Interviewer: What chemical problem does this site pose?

Designer: It mixes greasy side chains, which gain from being buried, with lysines and arginines, which are costly to take out of water. A binder must accommodate both across helix, strand and loop. The target is a RelE/ParE family toxin from a Caulobacter type II toxin-antitoxin system, and the binder is a nanobody. Every structure and binding effect we discuss is a computational prediction, not a measurement.

Interviewer: The target sequence is: MPPRPEGGVSAAGGDPGKPGLKPVRLSKTATADIRSIGNDIAIDKPRAAEAFVEQIIQRCHSIADAPEGYGLRSAFGTGVRGVAIRPYVILYRVREKDILILGVRHGARRPTPFR

The starting nanobody is: QVQLQESGGGLVQAGGSLTLSCAVSGLILVIGQIGWFRQAPGKEREFVAAILWKSGSTYYTDSVKGRFTISRDNAKNTVFLQMNSLKPEDTAVYYCAALPGFSSNIDPDEEYYNYWGQGTQVTVSS

Structure prediction before any mutation:
């Protein structure tokens, strides 16, 4: 079961009178990372690759439930937070109006900062 | 990672109708919403309409409400813009664009749309 952020799911999308969740946006780098991860897995395990890509995307969307619920990963840049999806980490930043997914990196690799 | 191709533009008389298509390909699982934008000669590009990929919820700029309908083919990765009661003021190059991610609301701000088609010309003669 994927880890859940603190706090519950709000009434986003179902009640126009209540505040919605911040949108989650994927950078071009994050999209390219996800495609690369999927392609690498598909070399040996094509059925598993599709399932894992979907899990990454679903984990990205779940960040909106508690944007500050995951720890800072300062080695990746100022304000960057990380959500594990082993063996990878989803790197993101909470901005004033949205949540930006910066990239998806292998947890065993040396961090490279995002701007 | 995401490719977009518009089609269906052309010349039409005022009061006429036209349907634009936007074929979406690539890593489609990341797409949160598809928007249509337009740019008239000498003007800045402006938002026209958008649809949330999963829910099908739609939003329109005021000048096209009641005349334009955005929709998505459930079986295909294609978004349509049905344009009725066309006016000379609708003359523009129309672009479709993709915003990757998730939102329960439409975002009309073009700076968040990462992927763009090449555009299709719509000309409405008086």
């Amino acid at each position: 079961m994927p880890p859940r952020p603190e706090g519950g799911v709000s009434a986003a999308g179902g009640d126009p009178g209540k505040p919605g969740l911040k949108p989650v946006r994927l950078s071009k780098t994050a999209t390219a990372d996800i495609r690369s991860i999927g392609n690498d897995i598909a070399i040996d395990k094509p059925r598993a690759a599709e399932a894992f890509v979907e899990q990454i995307i679903q984990r990205c969307h779940s960040i909106a439930d508690a944007p500050e619920g995951y720890g800072l990963r300062s080695a990746f840049g100022t304000g960057v937070r990380g959500v594990a999806i082993r063996p990878y980490v989803i790197l993101y930043r909470v901005r004033e109006k949205d949540i930006l997914i910066l990239g998806v990196r292998h947890g065993a690799r040396r961090p490279t900062p995002f701007r | 990672q995401v490719q977009l191709q518009e089609s269906g533009g052309g010349l039409v008389q005022a009061g006429g109708s036209l349907t634009l298509s936007c074929a979406v390909s690539g890593l489609i699982l990341v797409i949160g919403q598809i928007g249509w934008f337009r740019q008239a000669p000498g003007k800045e590009r402006e938002f026209v309409a958008a649809i949330l990929w999963k829910s099908g919820s739609t939003y329109y700029t005021d000048s096209v409400k009641g005349r334009f309908t955005i929709s998505r083919d459930n079986a295909k990765n294609t978004v349509f813009l049905q344009m009725n009661s066309l006016k000379p003021e609708d003359t523009a190059v129309y672009y479709c664009a993709a915003l990757p991610g998730f939102s329960s609301n439409i975002d009309p701000d073009e700076e968040y749309y990462n992927y763009w088609g090449q555009g299709t010309q719509v000309t409405v003669s008086s």

Numbering is sequential along each chain, without an antibody scheme. The first variant combines S55R, Y112H and N114D. How does predicted recognition change?

Designer: The binder's Ser55, in CDR2, has no lasting contact. In CDR3, Tyr112 rests on target Arg25, while Asn114 lies against target Lys28 and hydrogen-bonds to the backbone of target Leu26. Predicted recognition improves, making this the incumbent, the best design so far and the base for further substitutions. The binder repositions, Arg55 stays unengaged, His112 keeps Arg25, and Asp114 keeps Lys28 without the hydrogen bond. A negative charge near lysine may help, but no substitution can be credited alone.

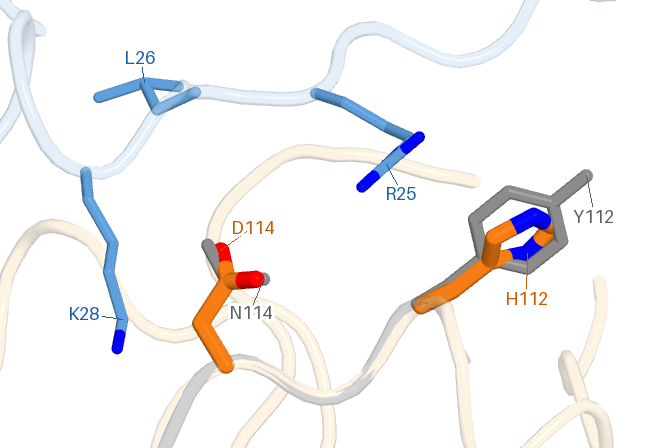
N114D and Y112H near target Arg25, Leu26 and Lys28, with the old binder overlaid on the new pose, old side chains gray, new ones orange and target residues blue. Throughout, dashed lines are the polar contacts of just the one model drawn; a bond that most other predictions lack is treated as absent in the text.

Interviewer: Your verdict on S103I: help, hindrance or neither?

Designer: Ser103, in CDR3, only grazes target Pro23. A large predicted hindrance. Isoleucine settles against Pro23 and binder Asp107 gains a salt bridge to target Arg25, but the binder moves. Those gains don't explain the loss.

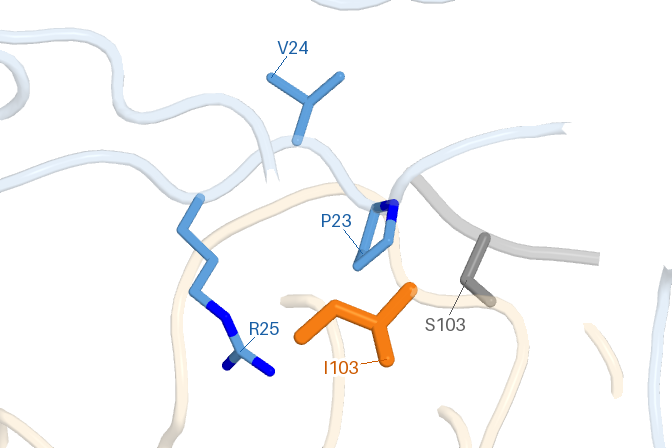
S103I beside target Pro23, Val24 and Arg25.

Interviewer: Say whether D114Y hurts or helps.

Designer: Asp114 sits against target Lys28. Tyrosine hurts predicted binding. It touches target Ser27 as well as Lys28, so lost charge or added bulk may outweigh the wider contact.

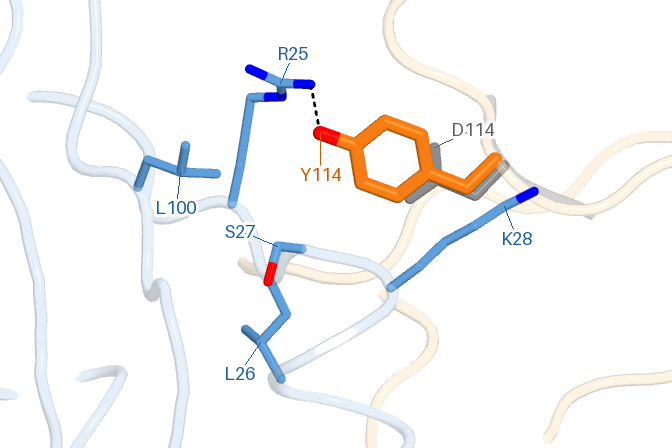
D114Y near target Leu26, Ser27 and Lys28.

Interviewer: How do P100Y, P108M and Y115W together affect recognition?

Designer: All are in CDR3. Pro100 brushes target Val24, Arg25, Leu26 and Thr31, Pro108 has no regular partner, and Tyr115 skims target Lys28 and Thr31. Predicted recognition suffers badly. No reliable bound arrangement emerges. Larger rings could crowd the site, or losing two prolines could loosen the loop.

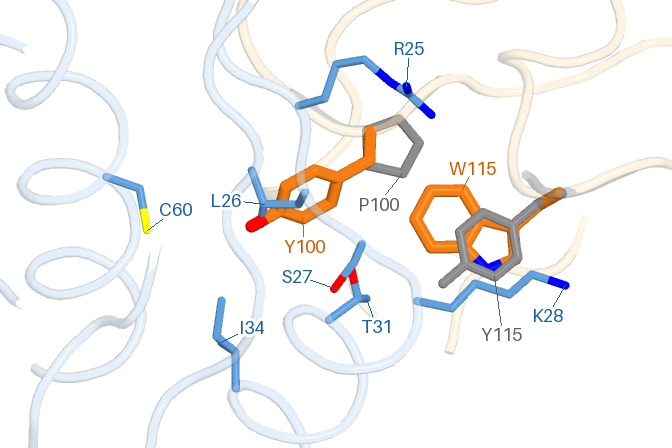
P100Y and Y115W overlaid on the earlier pose, near target Leu26, Lys28 and Thr31.

Interviewer: Is L27W a help or a hindrance?

Designer: Leu27, in CDR1, nestles against Ile34 and Arg35 on a target helix. A major hindrance, as modelled. Tryptophan keeps both and reaches target Val53, but the binder shifts. Its Gln1 leaves target Thr31 and Ala32, and its Val30 trades target Ile57 for Thr31. The big ring probably displaces its neighbours.

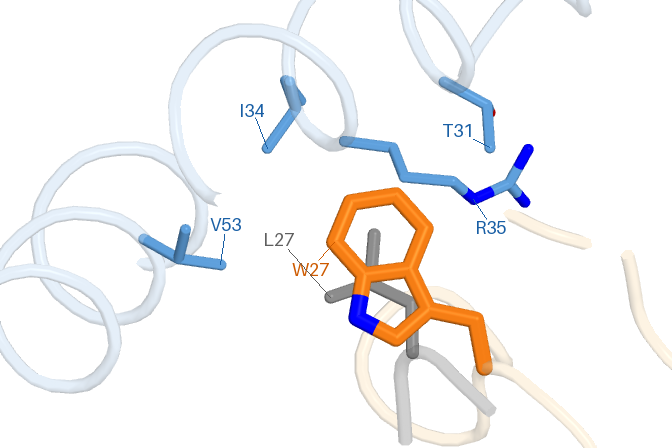
L27W among target Thr31, Ile34, Arg35 and Val53.

Interviewer: Do G26S, Y59T and F102V together hurt or help?

Designer: Gly26, in CDR1, lightly meets target Arg35, and Tyr59, in CDR2, holds nothing consistently. Phe102, in CDR3, covers target Val24, Ile57 and His61 and forms a backbone hydrogen bond with Val24. They hurt predicted binding severely, leaving no trustworthy placement. Shrinking that well-connected phenylalanine is my main suspect, though it isn't isolated.

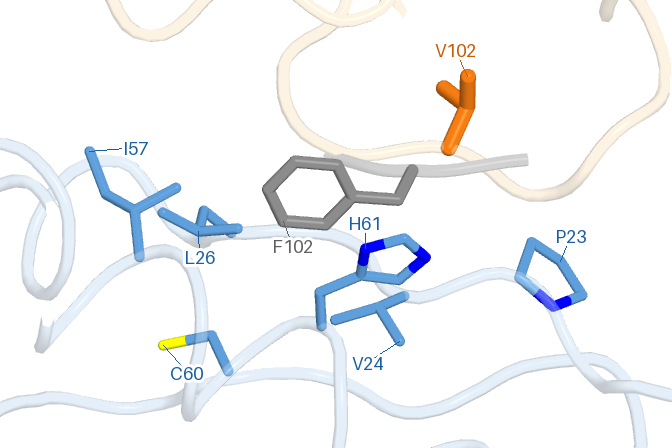
F102V overlaid on the earlier pose, near target Val24, Ile57 and His61.

Interviewer: What does Y59W alone do to recognition?

Designer: Tyr59 has no stable hold on the target. Predicted recognition looks essentially the same, so the incumbent stays. Tryptophan finds no partner either, which probably explains the indifference.

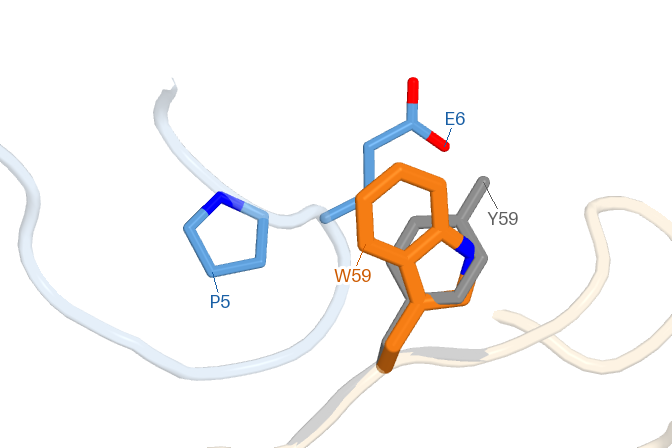
Y59W with target Pro5 and Glu6, the old binder overlaid on the new pose.

Interviewer: Your verdict on L27V with P100D and S104R?

Designer: Leu27 leans on target Ile34 and Arg35, Pro100 brushes the target's strand and Thr31, and Ser104, in CDR3, grazes target Pro19. A severe predicted hindrance, with no dependable docking. Aspartate near a greasy patch might be costly to strip of water, but any of the three could contribute.

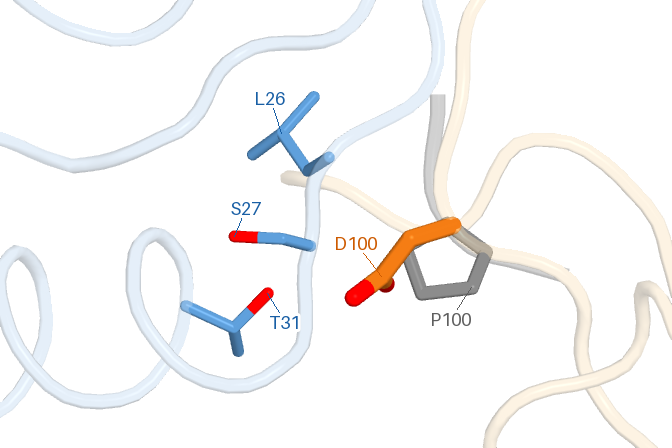
P100D overlaid on the earlier pose, near target Leu26, Ser27 and Thr31.

Interviewer: Say whether V30T, P100K and G101F hurt or help.

Designer: Val30, in CDR1, touches target Leu26 and Ile57, while Pro100 and Gly101 skim the strand from target Val24 to Leu26. They hurt greatly in the prediction, and the complex becomes uncertain. Threonine adds a hydroxyl to a greasy contact, and the other two add bulk beside the strand. Either could be responsible.

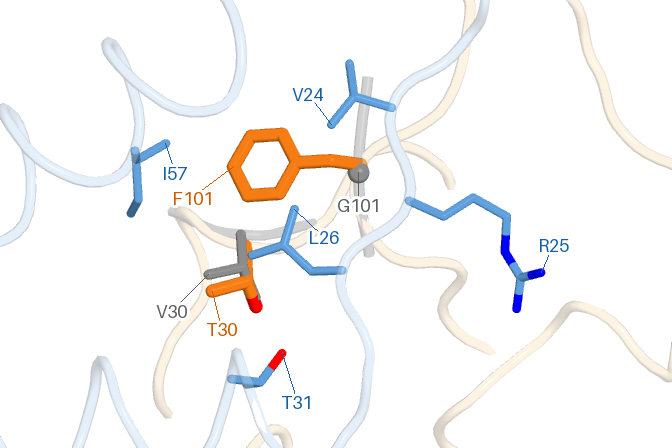
G101F and V30T overlaid on the earlier pose, near target Val24, Leu26 and Ile57.

Interviewer: How does recognition respond to N105F?

Designer: Asn105, in CDR3, makes no persistent target contact. Predicted recognition suffers sharply, and no convincing binding mode remains. Contacts offer no explanation, though asparagine may support the loop's shape.

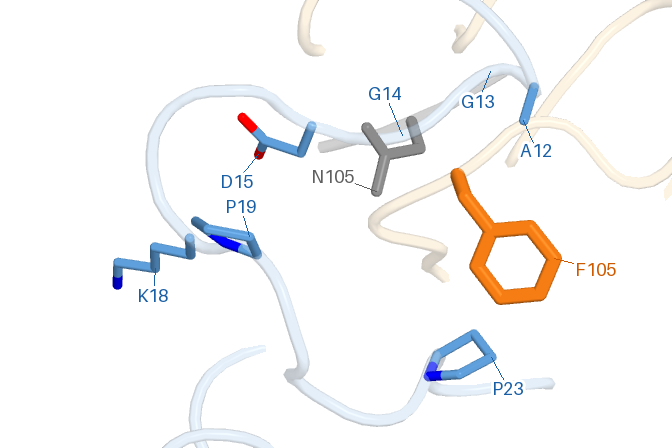
N105F with target Gly14, Asp15, Lys18 and Pro19.

Interviewer: And L27V by itself: help, hindrance or neither?

Designer: Leu27 spans target Ile34 and Arg35. A predicted hindrance. The binder readjusts, and valine touches Thr31 and Arg35 but misses Ile34. It seems too short, while tryptophan seemed too bulky.

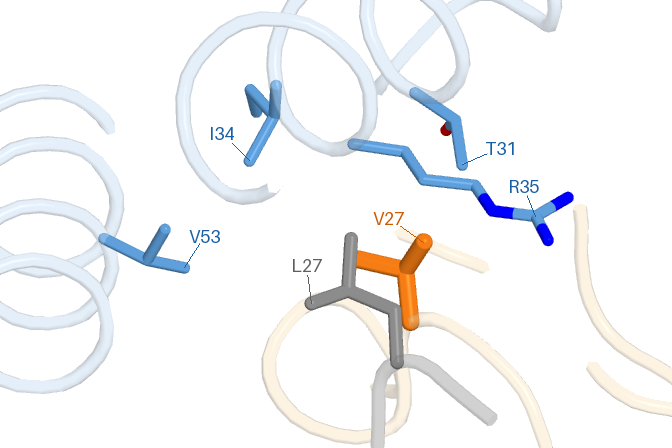
L27V among target Thr31, Ile34, Arg35 and Val53.

Interviewer: Does D114S hurt or help?

Designer: Asp114 rests against target Lys28. Serine helps predicted binding, and this variant becomes the incumbent. The Lys28 contact remains, so a negative charge appears unnecessary. Taken with the tyrosine result, that suggests small size matters more.

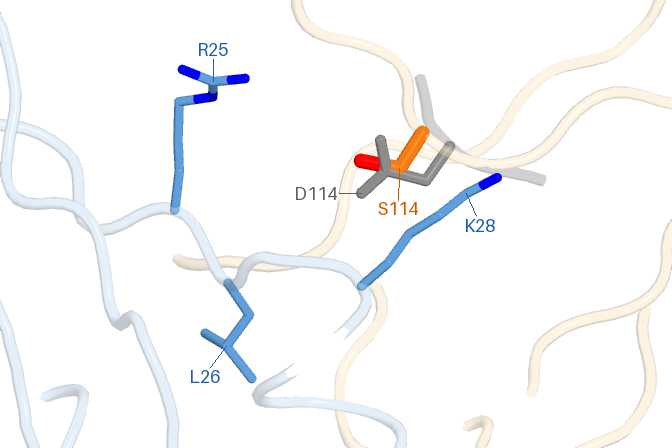
D114S near target Arg25, Leu26 and Lys28.

Interviewer: What happens to recognition with L29A, L52Q and H112N?

Designer: Leu29, in CDR1, presses on target Ile57, Leu52, in CDR2, has no steady partner, and His112 lies on target Arg25. Predicted recognition suffers heavily. Alanine hardly reaches Ile57, Gln52 stays unengaged, and Asn112 keeps Arg25. As the binder moves, its Gln1 exchanges packing against target Arg35 for a hydrogen bond involving backbone. Thinner cover over Ile57 is a plausible cause, though not separable from the rest.

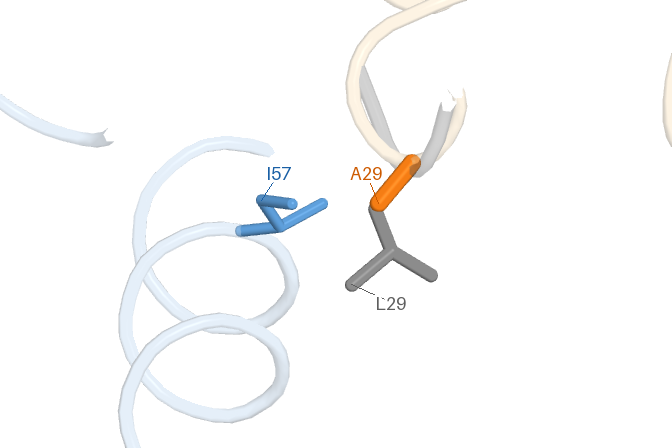
L29A beside target Ile57, with the old binder overlaid on the new pose.

Interviewer: Your verdict on P100A?

Designer: In this incumbent, Pro100 forms a backbone hydrogen bond with target Leu26. A predicted help, giving a new incumbent. Alanine keeps that bond as the binder resettles. Its Trp53 meets target Gly13, its Ser104 meets target Gly17, and its Tyr115 hydrogen-bonds to target Thr31, although Gln1 leaves target Arg35. A small residue without proline's ring may seat the loop better. That fits the poor variants with larger residues here, though each carried other substitutions.

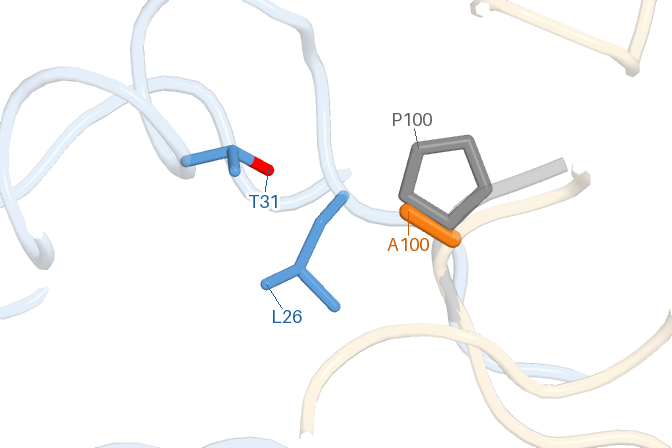
P100A beside target Leu26 and Thr31.

Interviewer: Say whether L27Y hurts or helps.

Designer: Leu27 still sits against target Ile34 and Arg35. Tyrosine hurts in the prediction. It retains both, but the binder slides. Val30, Phe102 and Ser103 gain target Thr31, Leu26 and Pro23 respectively, while Leu29 loses target Ala12 and both Leu29 and Val30 lose target Ile57. As with tryptophan, the ring seems to lever CDR1 away from Ile57.

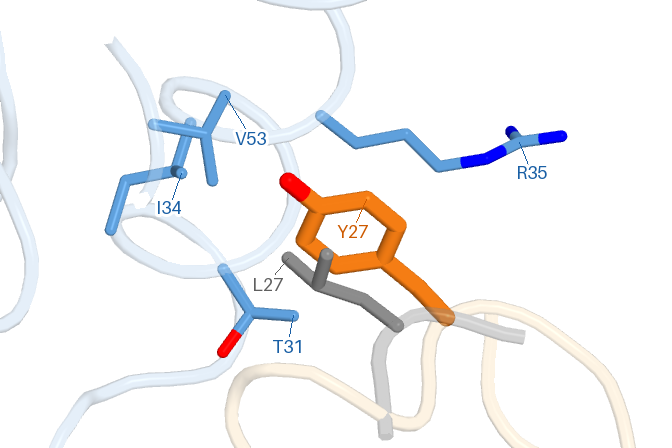
L27Y among target Thr31, Ile34, Arg35 and Val53.

Interviewer: How does D107P affect recognition?

Designer: Asp107, in CDR3, has no lasting target contact in the incumbent. Predicted recognition suffers greatly. Proline has none either, but the binder shifts. Its Leu29 and Trp53 leave target Ala12 and Gly13, and its Ile31 loses a backbone hydrogen bond with target Gly14. Proline probably reshapes CDR3 and disturbs the fit from a distance.

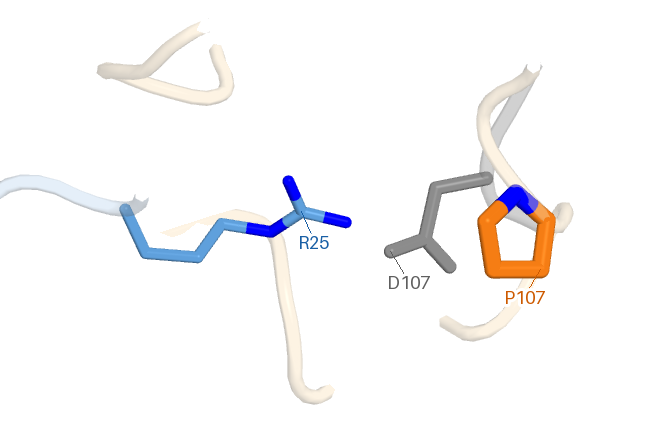
D107P with target Arg25.

Interviewer: Which design comes out best overall?

Designer: The one carrying S55R, P100A, Y112H and N114S. It is predicted to bind far better than the start, with a confidently modelled interface. Its sequence is: QVQLQESGGGLVQAGGSLTLSCAVSGLILVIGQIGWFRQAPGKEREFVAAILWKRGSTYYTDSVKGRFTISRDNAKNTVFLQMNSLKPEDTAVYYCAALAGFSSNIDPDEEHYSYWGQGTQVTVSS

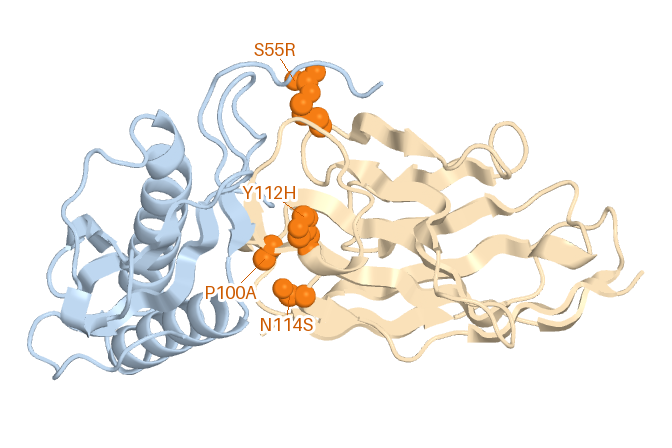
The whole final complex, with the target pale blue, the binder pale orange and side chains that differ from the start as orange spheres.

Interviewer: So what does this target want from a binder?

Designer: The predictions favor a greasy centre bordered by backbone pairing. In CDR1, leucine at 27 suits target Ile34 and Arg35 better than the shorter or aromatic residues tried, while hydrophobic Leu29 and Val30 cover target Ile57. In CDR3, aromatic Phe102 spans target Val24, Ile57 and His61, and the backbones of Ala100 and Phe102 bond to target Leu26 and Val24.

Small side chains are favored at binder positions 100 and 114. At the rim, the binder's His112 meets target Arg25, and its Tyr115 offers a hydrogen bond to target Thr31. The target's loop from Ser10 to Gly17 is held by backbone bonds from the binder's Ile31 and Ser103, with further contacts that include Trp53, Lys54 and Arg55.

The predictions argue against isoleucine at binder position 103, phenylalanine at 105, proline at 107 and tyrosine at 114. On this target, an extra contact need not improve predicted binding, and a residue that touches nothing is not necessarily free to change.